User: The target is a DUF982 domain-containing protein from Phyllobacterium endophyticum.

Target sequence: MTKRVFQHVNVDTANAGRILTVASVEDALEFMRRHWPRDKAGKFNAAERACLEALDGRQSVEAARRAFVAATQEAGLYIKERTP

Starting nanobody, numbered sequentially along its chain: QVQLVESGGGLVQSGDSLRLSCTASGRSISLFLMGWYRQAPGKRRELVADIFRSGKTNYADSVKGRFTISRDNTKDTVYLQMNSLKPEDTAVYYCNAIDIIGNIDYWGKGTQVTVSS

The two are predicted to dock like this:
Amino acid sequence: MTKRVFQHVNVDTANAGRILTVASVEDALEFMRRHWPRDKAGKFNAAERACLEALDGRQSVEAARRAFVAATQEAGLYIKERTP
Amino acid sequence: QVQLVESGGGLVQSGDSLRLSCTASGRSISLFLMGWYRQAPGKRRELVADIFRSGKTNYADSVKGRFTISRDNTKDTVYLQMNSLKPEDTAVYYCNAIDIIGNIDYWGKGTQVTVSS
């Protein structure tokens, strides 16, 4: 088991205009490296750090997810999940 | 310390297919986010497709349904199958690898794809 899996986060991709489902710390970092807008705000750096720390076991997966969600919300990339 | 070599480009007619290959040397591609970019004359380089280490893929709208990215980690090779080619797909295609831990990008030299009508 090599992936840090978390509850899914749906994000809008800046390049394709499509929704991507992010479900692990690794996928979050890949999204941040490839699909993030050029104008990165402060929460981007916190999310990147939290995700890298989670890969090293120095941060919880849940904390990394929360930081990632906050950064996607700040950048306008977050897609609200369908409510019941 | 990673070298990427693209192959498979060429001149084809509208509606044809091509398969691009990108072979890495130096490090296993299993550690990398792999992607294909393209740049037409006078235009910015744009992402065409990428494939995450998890196998999850993403495509530009202009190629969705026509192009398929895949990876073979045992051969350190990523592929772009390009079907139903259009003149608008004419560009230099570049292979890209990102080492997420090291935050290092690697780029190939590119391969020309030309689609005539």

Expert: All structures and outcomes here are model predictions, and none has been checked by experiment.

User: What do Phe52His and Lys56His do together in the nanobody's CDR2?

Expert: Predicted affinity is far lower, with no reliable bound pose. In the starting design, our first reference, Phe52 nestles among the target's Leu20, Asp27, Glu30, Phe31 and His35. Lys56 touches Leu20, hydrogen-bonds to the Thr21 backbone and forms a salt bridge with Asp27. Histidine is more polar than phenylalanine and shorter than lysine, so either mutation could be responsible.

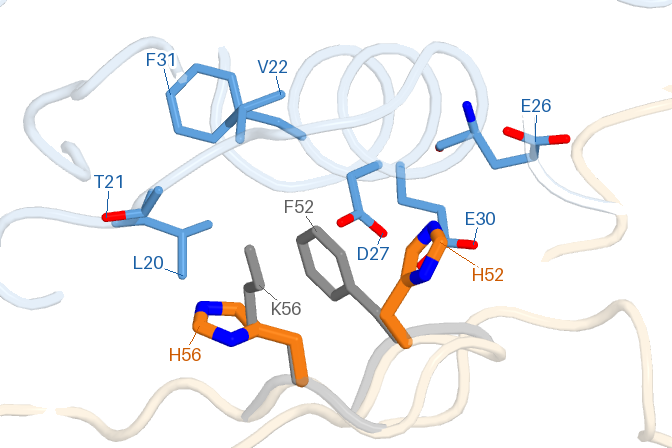
Phe52His and Lys56His near target Leu20, Asp27 and Phe31, with old side chains gray, new ones orange and target residues blue. Here and below, any dashes link polar atoms that lie close in one sampled model; a bond that most other predictions lack is treated as absent in the text.

User: What about Ile98Glu in CDR3?

Expert: Computed binding goes down sharply. Ile98 rests against Arg33 and Arg34 on a target helix, so an acid might seem a natural partner, yet the variant finds no dependable pose. The contacts don't explain this, though partly burying a charge may cost more than pairing it repays.

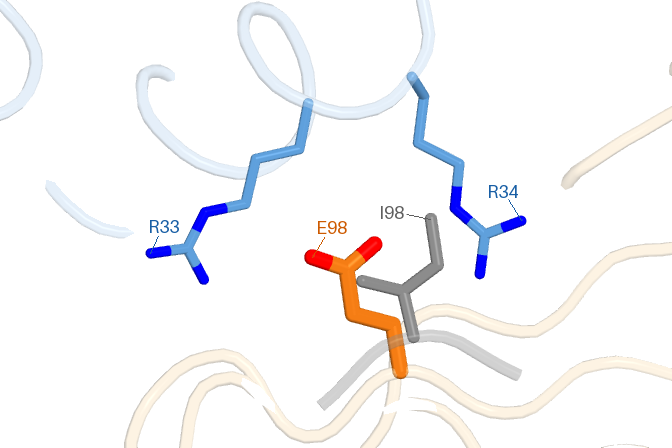
Ile98Glu beside target Arg33 and Arg34.

User: And Asp50Asn in CDR2?

Expert: It is predicted to weaken binding severely, leaving the complex uncertain. Asp50 forms a salt bridge with the target's Arg34 and a hydrogen bond with His35. Asparagine has nearly the same shape but no charge, which suggests that the carboxylate itself matters.

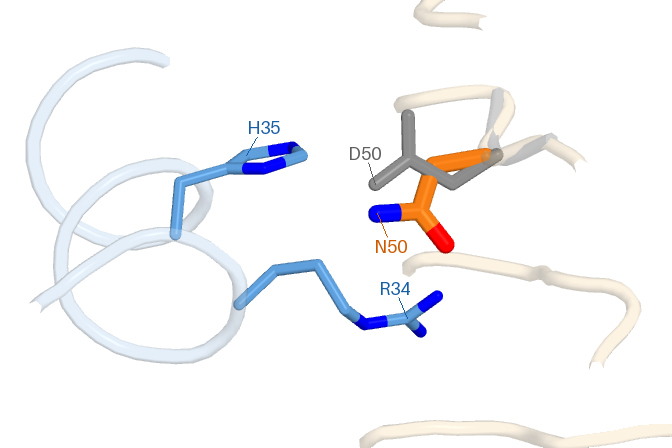
Asp50Asn with target Arg34 and His35.

User: How does Phe52Tyr fare?

Expert: It underperforms badly in silico, with no trustworthy pose. The only addition is a hydroxyl at the ring's tip. The pocket lined by the target's Leu20 and Phe31 probably lacks either room or a hydrogen-bond partner for it.

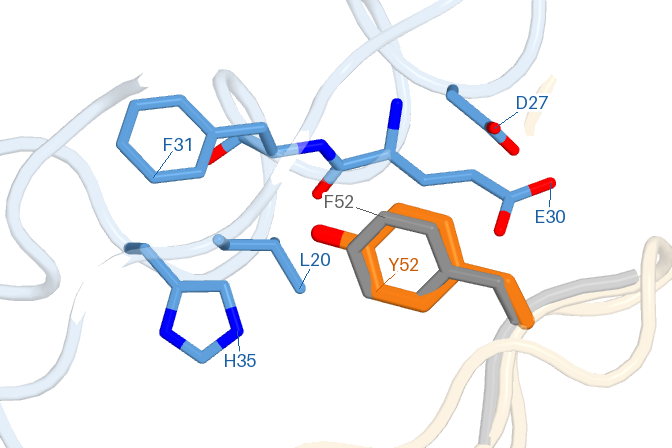
Phe52Tyr among target Leu20, Asp27, Glu30, Phe31 and His35.

User: Suppose Phe52Tyr comes with Leu33Asp in CDR1?

Expert: Predicted affinity is again much lower, and the pose is unresolved. The binder's Leu33 lies against the target's Glu30 and Arg34, so aspartate could meet repulsion as well as attraction. Since tyrosine alone already disrupts the modelled complex, this step says little about position 33.

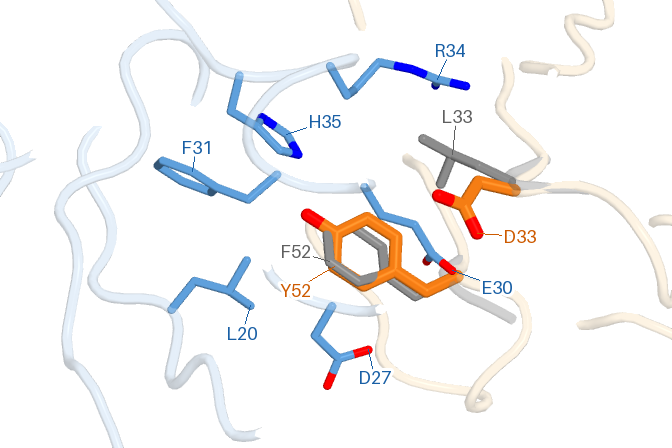
Phe52Tyr and Leu33Asp near target Glu30, Phe31 and Arg34.

User: What happens with Ile101Arg in CDR3?

Expert: Computed binding goes up, and this becomes the reference. Ile101 only grazes the target's Leu55. Arginine lays its long stem against that leucine and forms a salt bridge with neighbouring Asp56, apparently satisfying both the greasy and the acidic part of this helical patch.

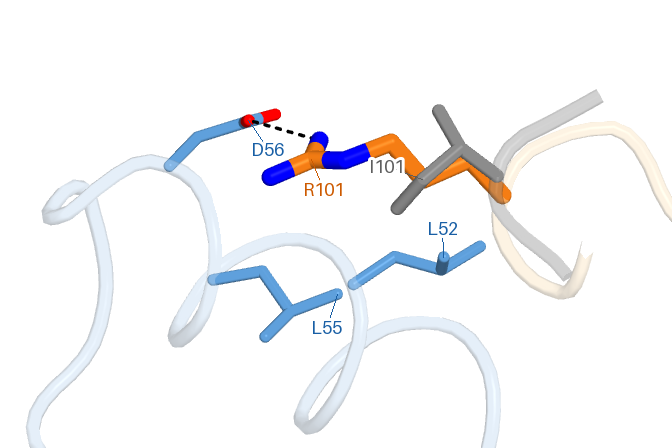
Ile101Arg beside target Leu52, Leu55 and Asp56.

User: From there, what about Phe52Thr with Arg101Gln?

Expert: The pair is predicted to impair binding heavily, and no convincing pose emerges. Threonine is probably too small to replace the ring against the target's Leu20 and Phe31, and neutral glutamine cannot keep the salt bridge to Asp56. Both losses may contribute.

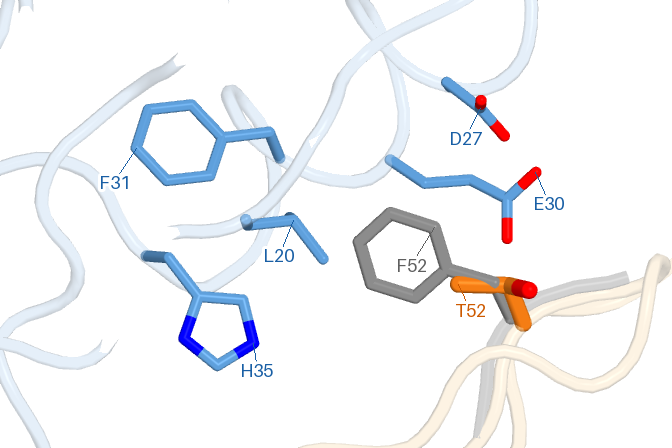
Phe52Thr among target Leu20, Phe31 and His35.

User: And Leu33Gln with Asn96Trp?

Expert: Computed binding drops steeply, without a credible pose. Both binder residues meet the target's Arg34, Leu33 by packing and CDR3's Asn96 through a hydrogen bond. Glutamine makes the first site more polar, while tryptophan may crowd the second. Their effects can't be separated.

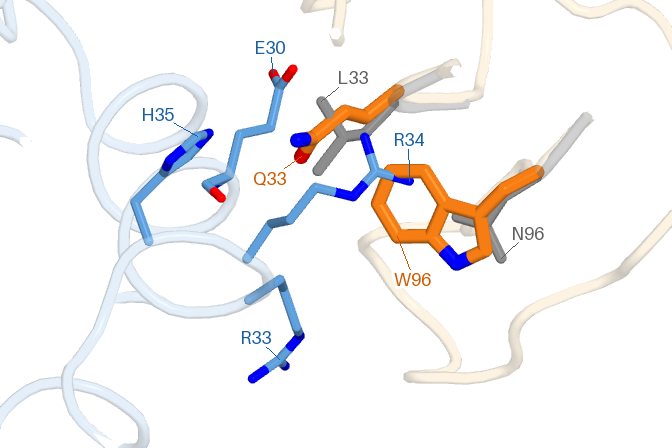
Leu33Gln and Asn96Trp near target Glu30, Arg33, Arg34 and His35.

User: What does Ser54Trp do in CDR2?

Expert: Predicted affinity is far lower, and the nanobody has no clear placement. Ser54 hydrogen-bonds to the target's Asp27 near the start of its helix. A bulky indole probably cannot reproduce that short-range bond and may push the loop away.

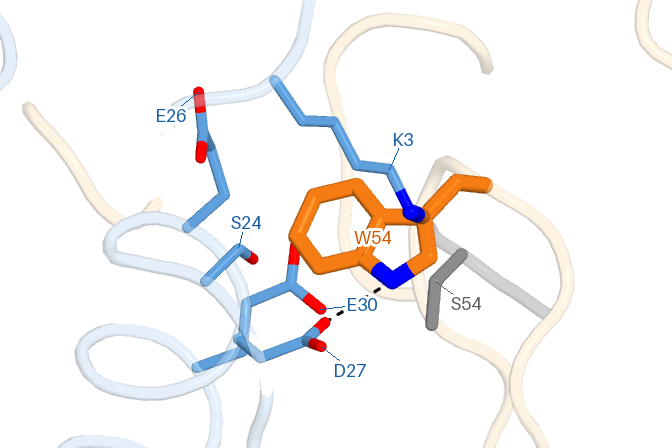
Ser54Trp near target Ser24, Glu26 and Asp27.

User: How about Asn58Leu and Tyr59Gln, also in CDR2?

Expert: Together they are predicted to strengthen binding, and both enter the reference. Leucine gives up Asn58's hydrogen bond to the target's His35 but still packs there and also reaches Thr13. Position 59 keeps its backbone hydrogen bond to Asn15, and the binder's framework Tyr37 gains packing against Arg34. Broader nonpolar contact is a plausible reason, though neither mutation appears alone.

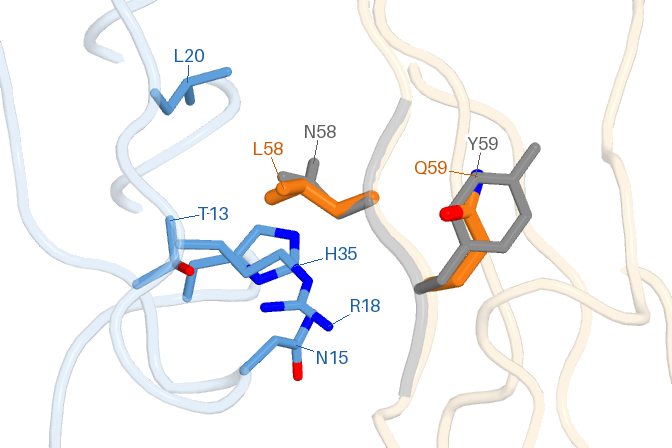
Asn58Leu and Tyr59Gln near target Thr13, Asn15 and His35.

User: What if Leu33Asp is paired with Leu58Ser?

Expert: That variant underperforms the reference by a wide margin in silico and has no reliable pose. Serine is likely too short to match leucine's coverage of the target's Thr13 and His35, and aspartate brings a negative charge toward Glu30. Either could be the cause.

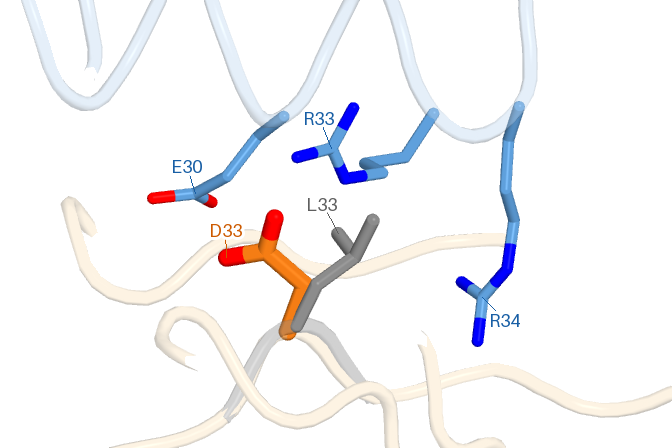
Leu33Asp beside target Glu30, Arg33 and Arg34.

User: And Ile100Val in CDR3?

Expert: Predicted affinity is essentially unchanged, so the reference stays. Valine packs against the target's Leu29 and Glu30 as isoleucine does, and keeps the backbone hydrogen bond to Arg33. The extra carbon seems dispensable.

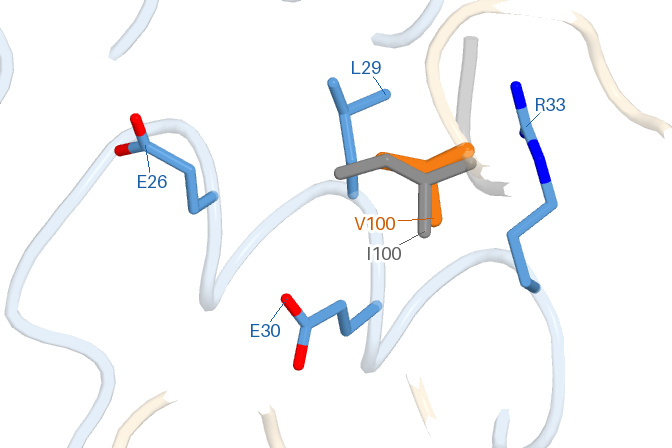
Ile100Val with target Leu29, Glu30 and Arg33.

User: What comes of Ser54Thr with Ala97Ile?

Expert: Computed binding goes down a long way. Threonine loses serine's hydrogen bond to the target's Asp27, merely brushing it and Lys3. CDR3 position 97 hardly meets Arg34 before or after. Despite some new contacts elsewhere, the binder's Leu33 and Tyr37 stop packing against Arg34, and Phe52 leaves Phe31. Added bulk at either site may shift the central fit.

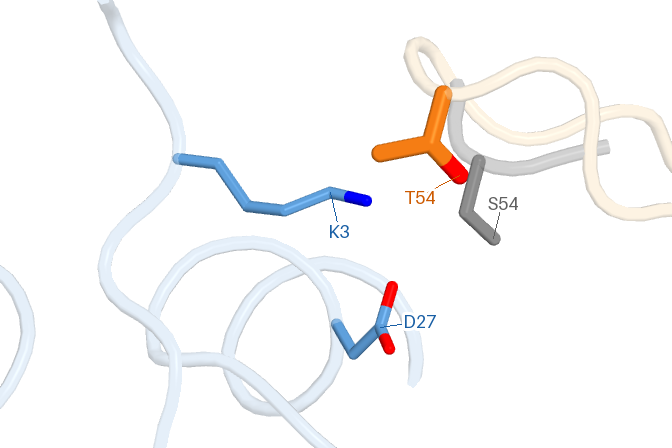
Ser54Thr near target Lys3 and Asp27.

User: How do Phe52Leu and Leu58Ile compare with the reference?

Expert: They are predicted to weaken binding greatly. Isoleucine retains the contacts with the target's Thr13 and His35, although the binder's Gln59 loses its backbone bond to Asn15. Leucine at 52 keeps only Glu30 from the ring's whole pocket. That makes it the likelier cause and suggests that hydrophobicity alone is insufficient there.

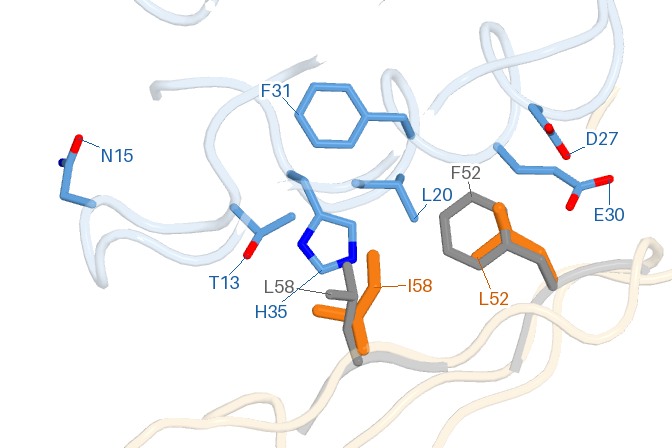
Phe52Leu and Leu58Ile near target Thr13, Leu20, Glu30, Phe31 and His35.

User: What about Ser54Arg with Arg101His?

Expert: Predicted affinity is lower. Arg54 hydrogen-bonds to the target's Ser24 instead of Asp27, and the binder's Lys56 trades its Asp27 salt bridge for a bond to the Thr21 backbone. His101 still touches Leu55 but loses the hydrogen bond to its backbone and the salt bridge to Asp56. Losses in both loops probably add up.

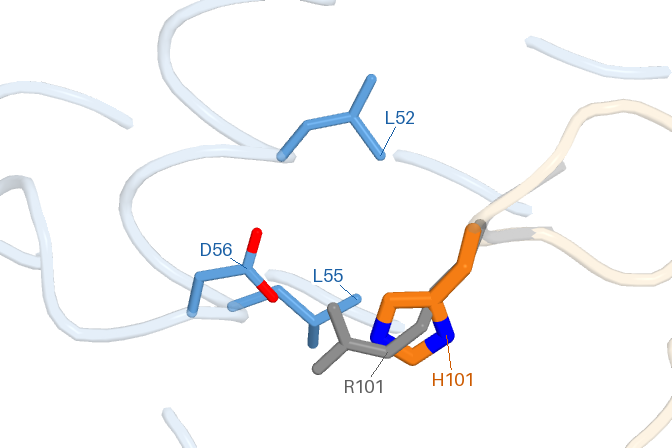
Arg101His beside target Leu52, Leu55 and Asp56.

User: And Arg53Tyr in CDR2 with Asn103Leu in CDR3?

Expert: Computed binding stays about level, and neither is kept. Tyr53 packs against the target's Glu26 and makes a backbone bond to Asp27, replacing arginine's contacts with Glu30. Leu103 extends beyond Arg33 to Leu29, Glu48 and Leu52. However, several contacts with Arg34 disappear and the binder's Asp50 approaches the like-charged Glu30, so gains and losses may cancel.

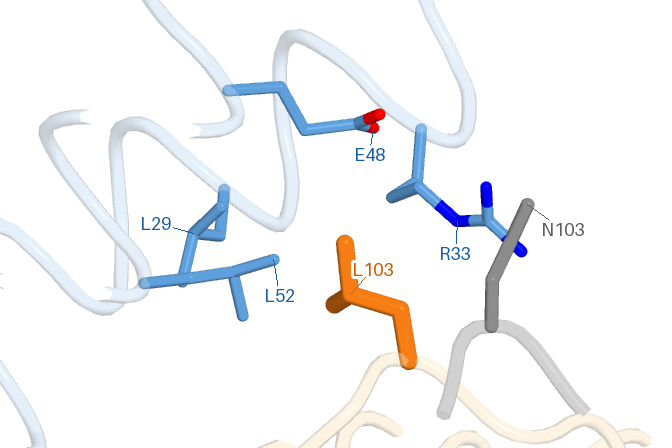
Asn103Leu among target Leu29, Arg33, Glu48 and Leu52.

User: How does Phe52Arg fare alongside Ala97Gln?

Expert: The pair is predicted to impair binding drastically, with no dependable pose. The target's Asp27 and Glu30 could attract arginine, but a flexible, charged chain is probably a poor substitute for the ring against Leu20 and Phe31. The binder's Ala97 only skims Arg34, and a larger glutamine there might also disturb CDR3.

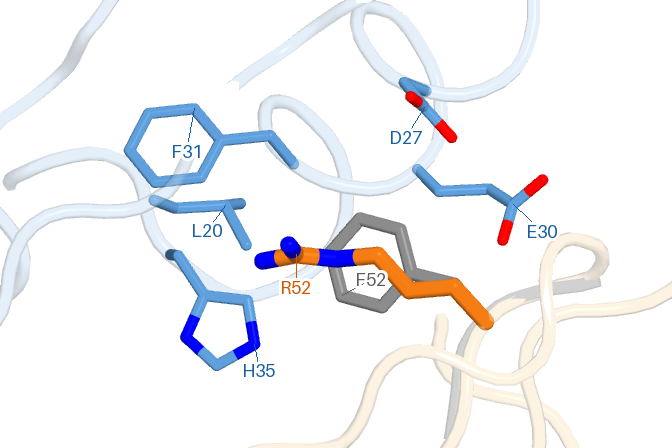
Phe52Arg among target Leu20, Asp27, Glu30, Phe31 and His35.

User: What do Lys56Leu and Ile100Val do together?

Expert: The variant performs about like the reference in silico and is not carried forward. Valine again preserves the contacts at position 100. Leu56 still packs against the target's Leu20 and Asp27 but has no salt bridge. With valine making little difference by itself, that bridge looks expendable, though rearranged contacts around the target's Ala16 and Arg18 may compensate.

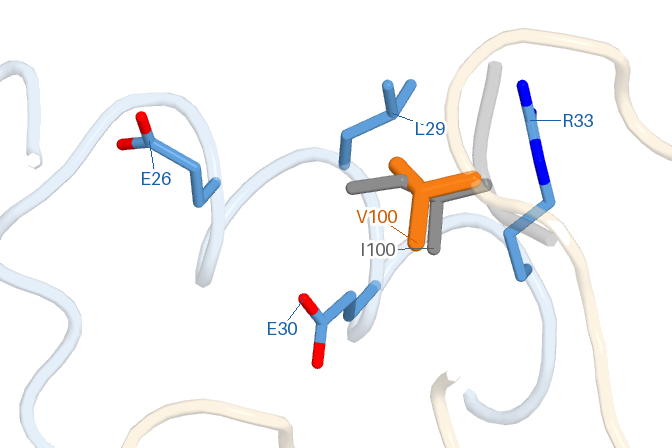
Ile100Val near target Glu26, Leu29, Glu30 and Arg33.

User: And Ile98Asn with Ile100Val?

Expert: Predicted affinity is higher, and both mutations join the reference. Asn98 packs against the target's Arg34 but no longer Arg33, while Val100 keeps isoleucine's contacts. Elsewhere, the binder's Arg53 gains a salt bridge with Glu30, Asp50 packs against His35 and Thr57 makes a backbone bond to Arg18, although hydrogen bonds from Met34 and Asn103 are lost. Since valine alone changes little, asparagine is the likelier source of the gain. Its own contacts don't explain it, but a compact, uncharged side chain may let the loops settle better.

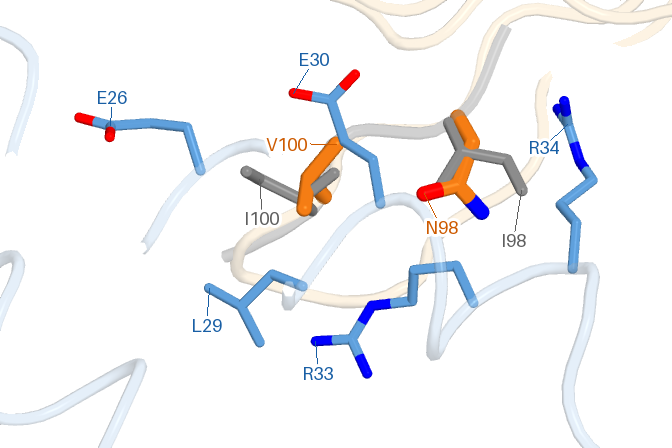
Ile98Asn and Ile100Val near target Leu29, Glu30, Arg33 and Arg34.

User: Which design is best overall?

Expert: That last one, which carries Asn58Leu, Tyr59Gln, Ile98Asn, Ile100Val and Ile101Arg. It far outperforms the starting nanobody in silico, and its interface is modelled with confidence.

Final sequence: QVQLVESGGGLVQSGDSLRLSCTASGRSISLFLMGWYRQAPGKRRELVADIFRSGKTLQADSVKGRFTISRDNTKDTVYLQMNSLKPEDTAVYYCNANDVRGNIDYWGKGTQVTVSS

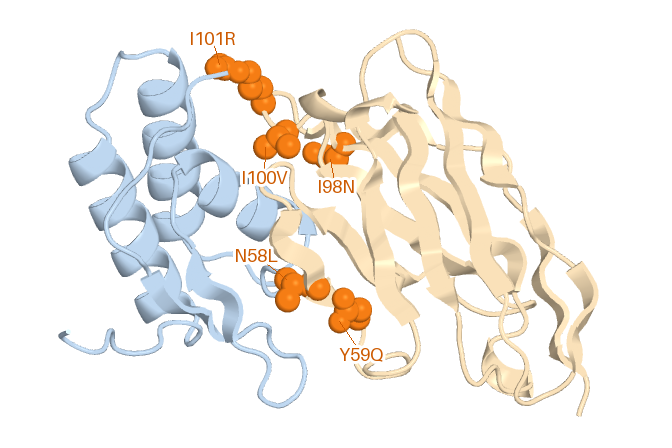
The final complex, with the target pale blue, the binder pale orange and the side chains that differ from the start as orange spheres.

User: What does this target want from a binder?

Expert: The predictions favor phenylalanine at binder position 52, filling the pocket formed by the target's Leu20, Asp27, Glu30, Phe31 and His35. Every variant that replaces it has much lower computed binding, even with tyrosine as the only change. Nearby, they favor aspartate at 50, facing His35, and a small serine at 54 to hydrogen-bond with Asp27. Leu33 against the target's Glu30 and Asn96 bonded to its Arg34 also seem worth keeping, though neither is changed alone.

Around that core, the models prefer arginine at 101, long enough to cover the target's Leu55 and pair with Asp56. They also favor leucine at 58, against Thr13 and His35, accompanied by Gln59, and an uncharged asparagine at 98 beside Arg34. Position 100 accepts valine or isoleucine, and positions 53, 56 and 103 appear to tolerate some change.

The predictions argue against removing the charge at 50, placing glutamate at 98 or adding bulk at 54. On weaker evidence from paired mutations, they also discourage polar residues at 33 and larger ones at 96 or 97.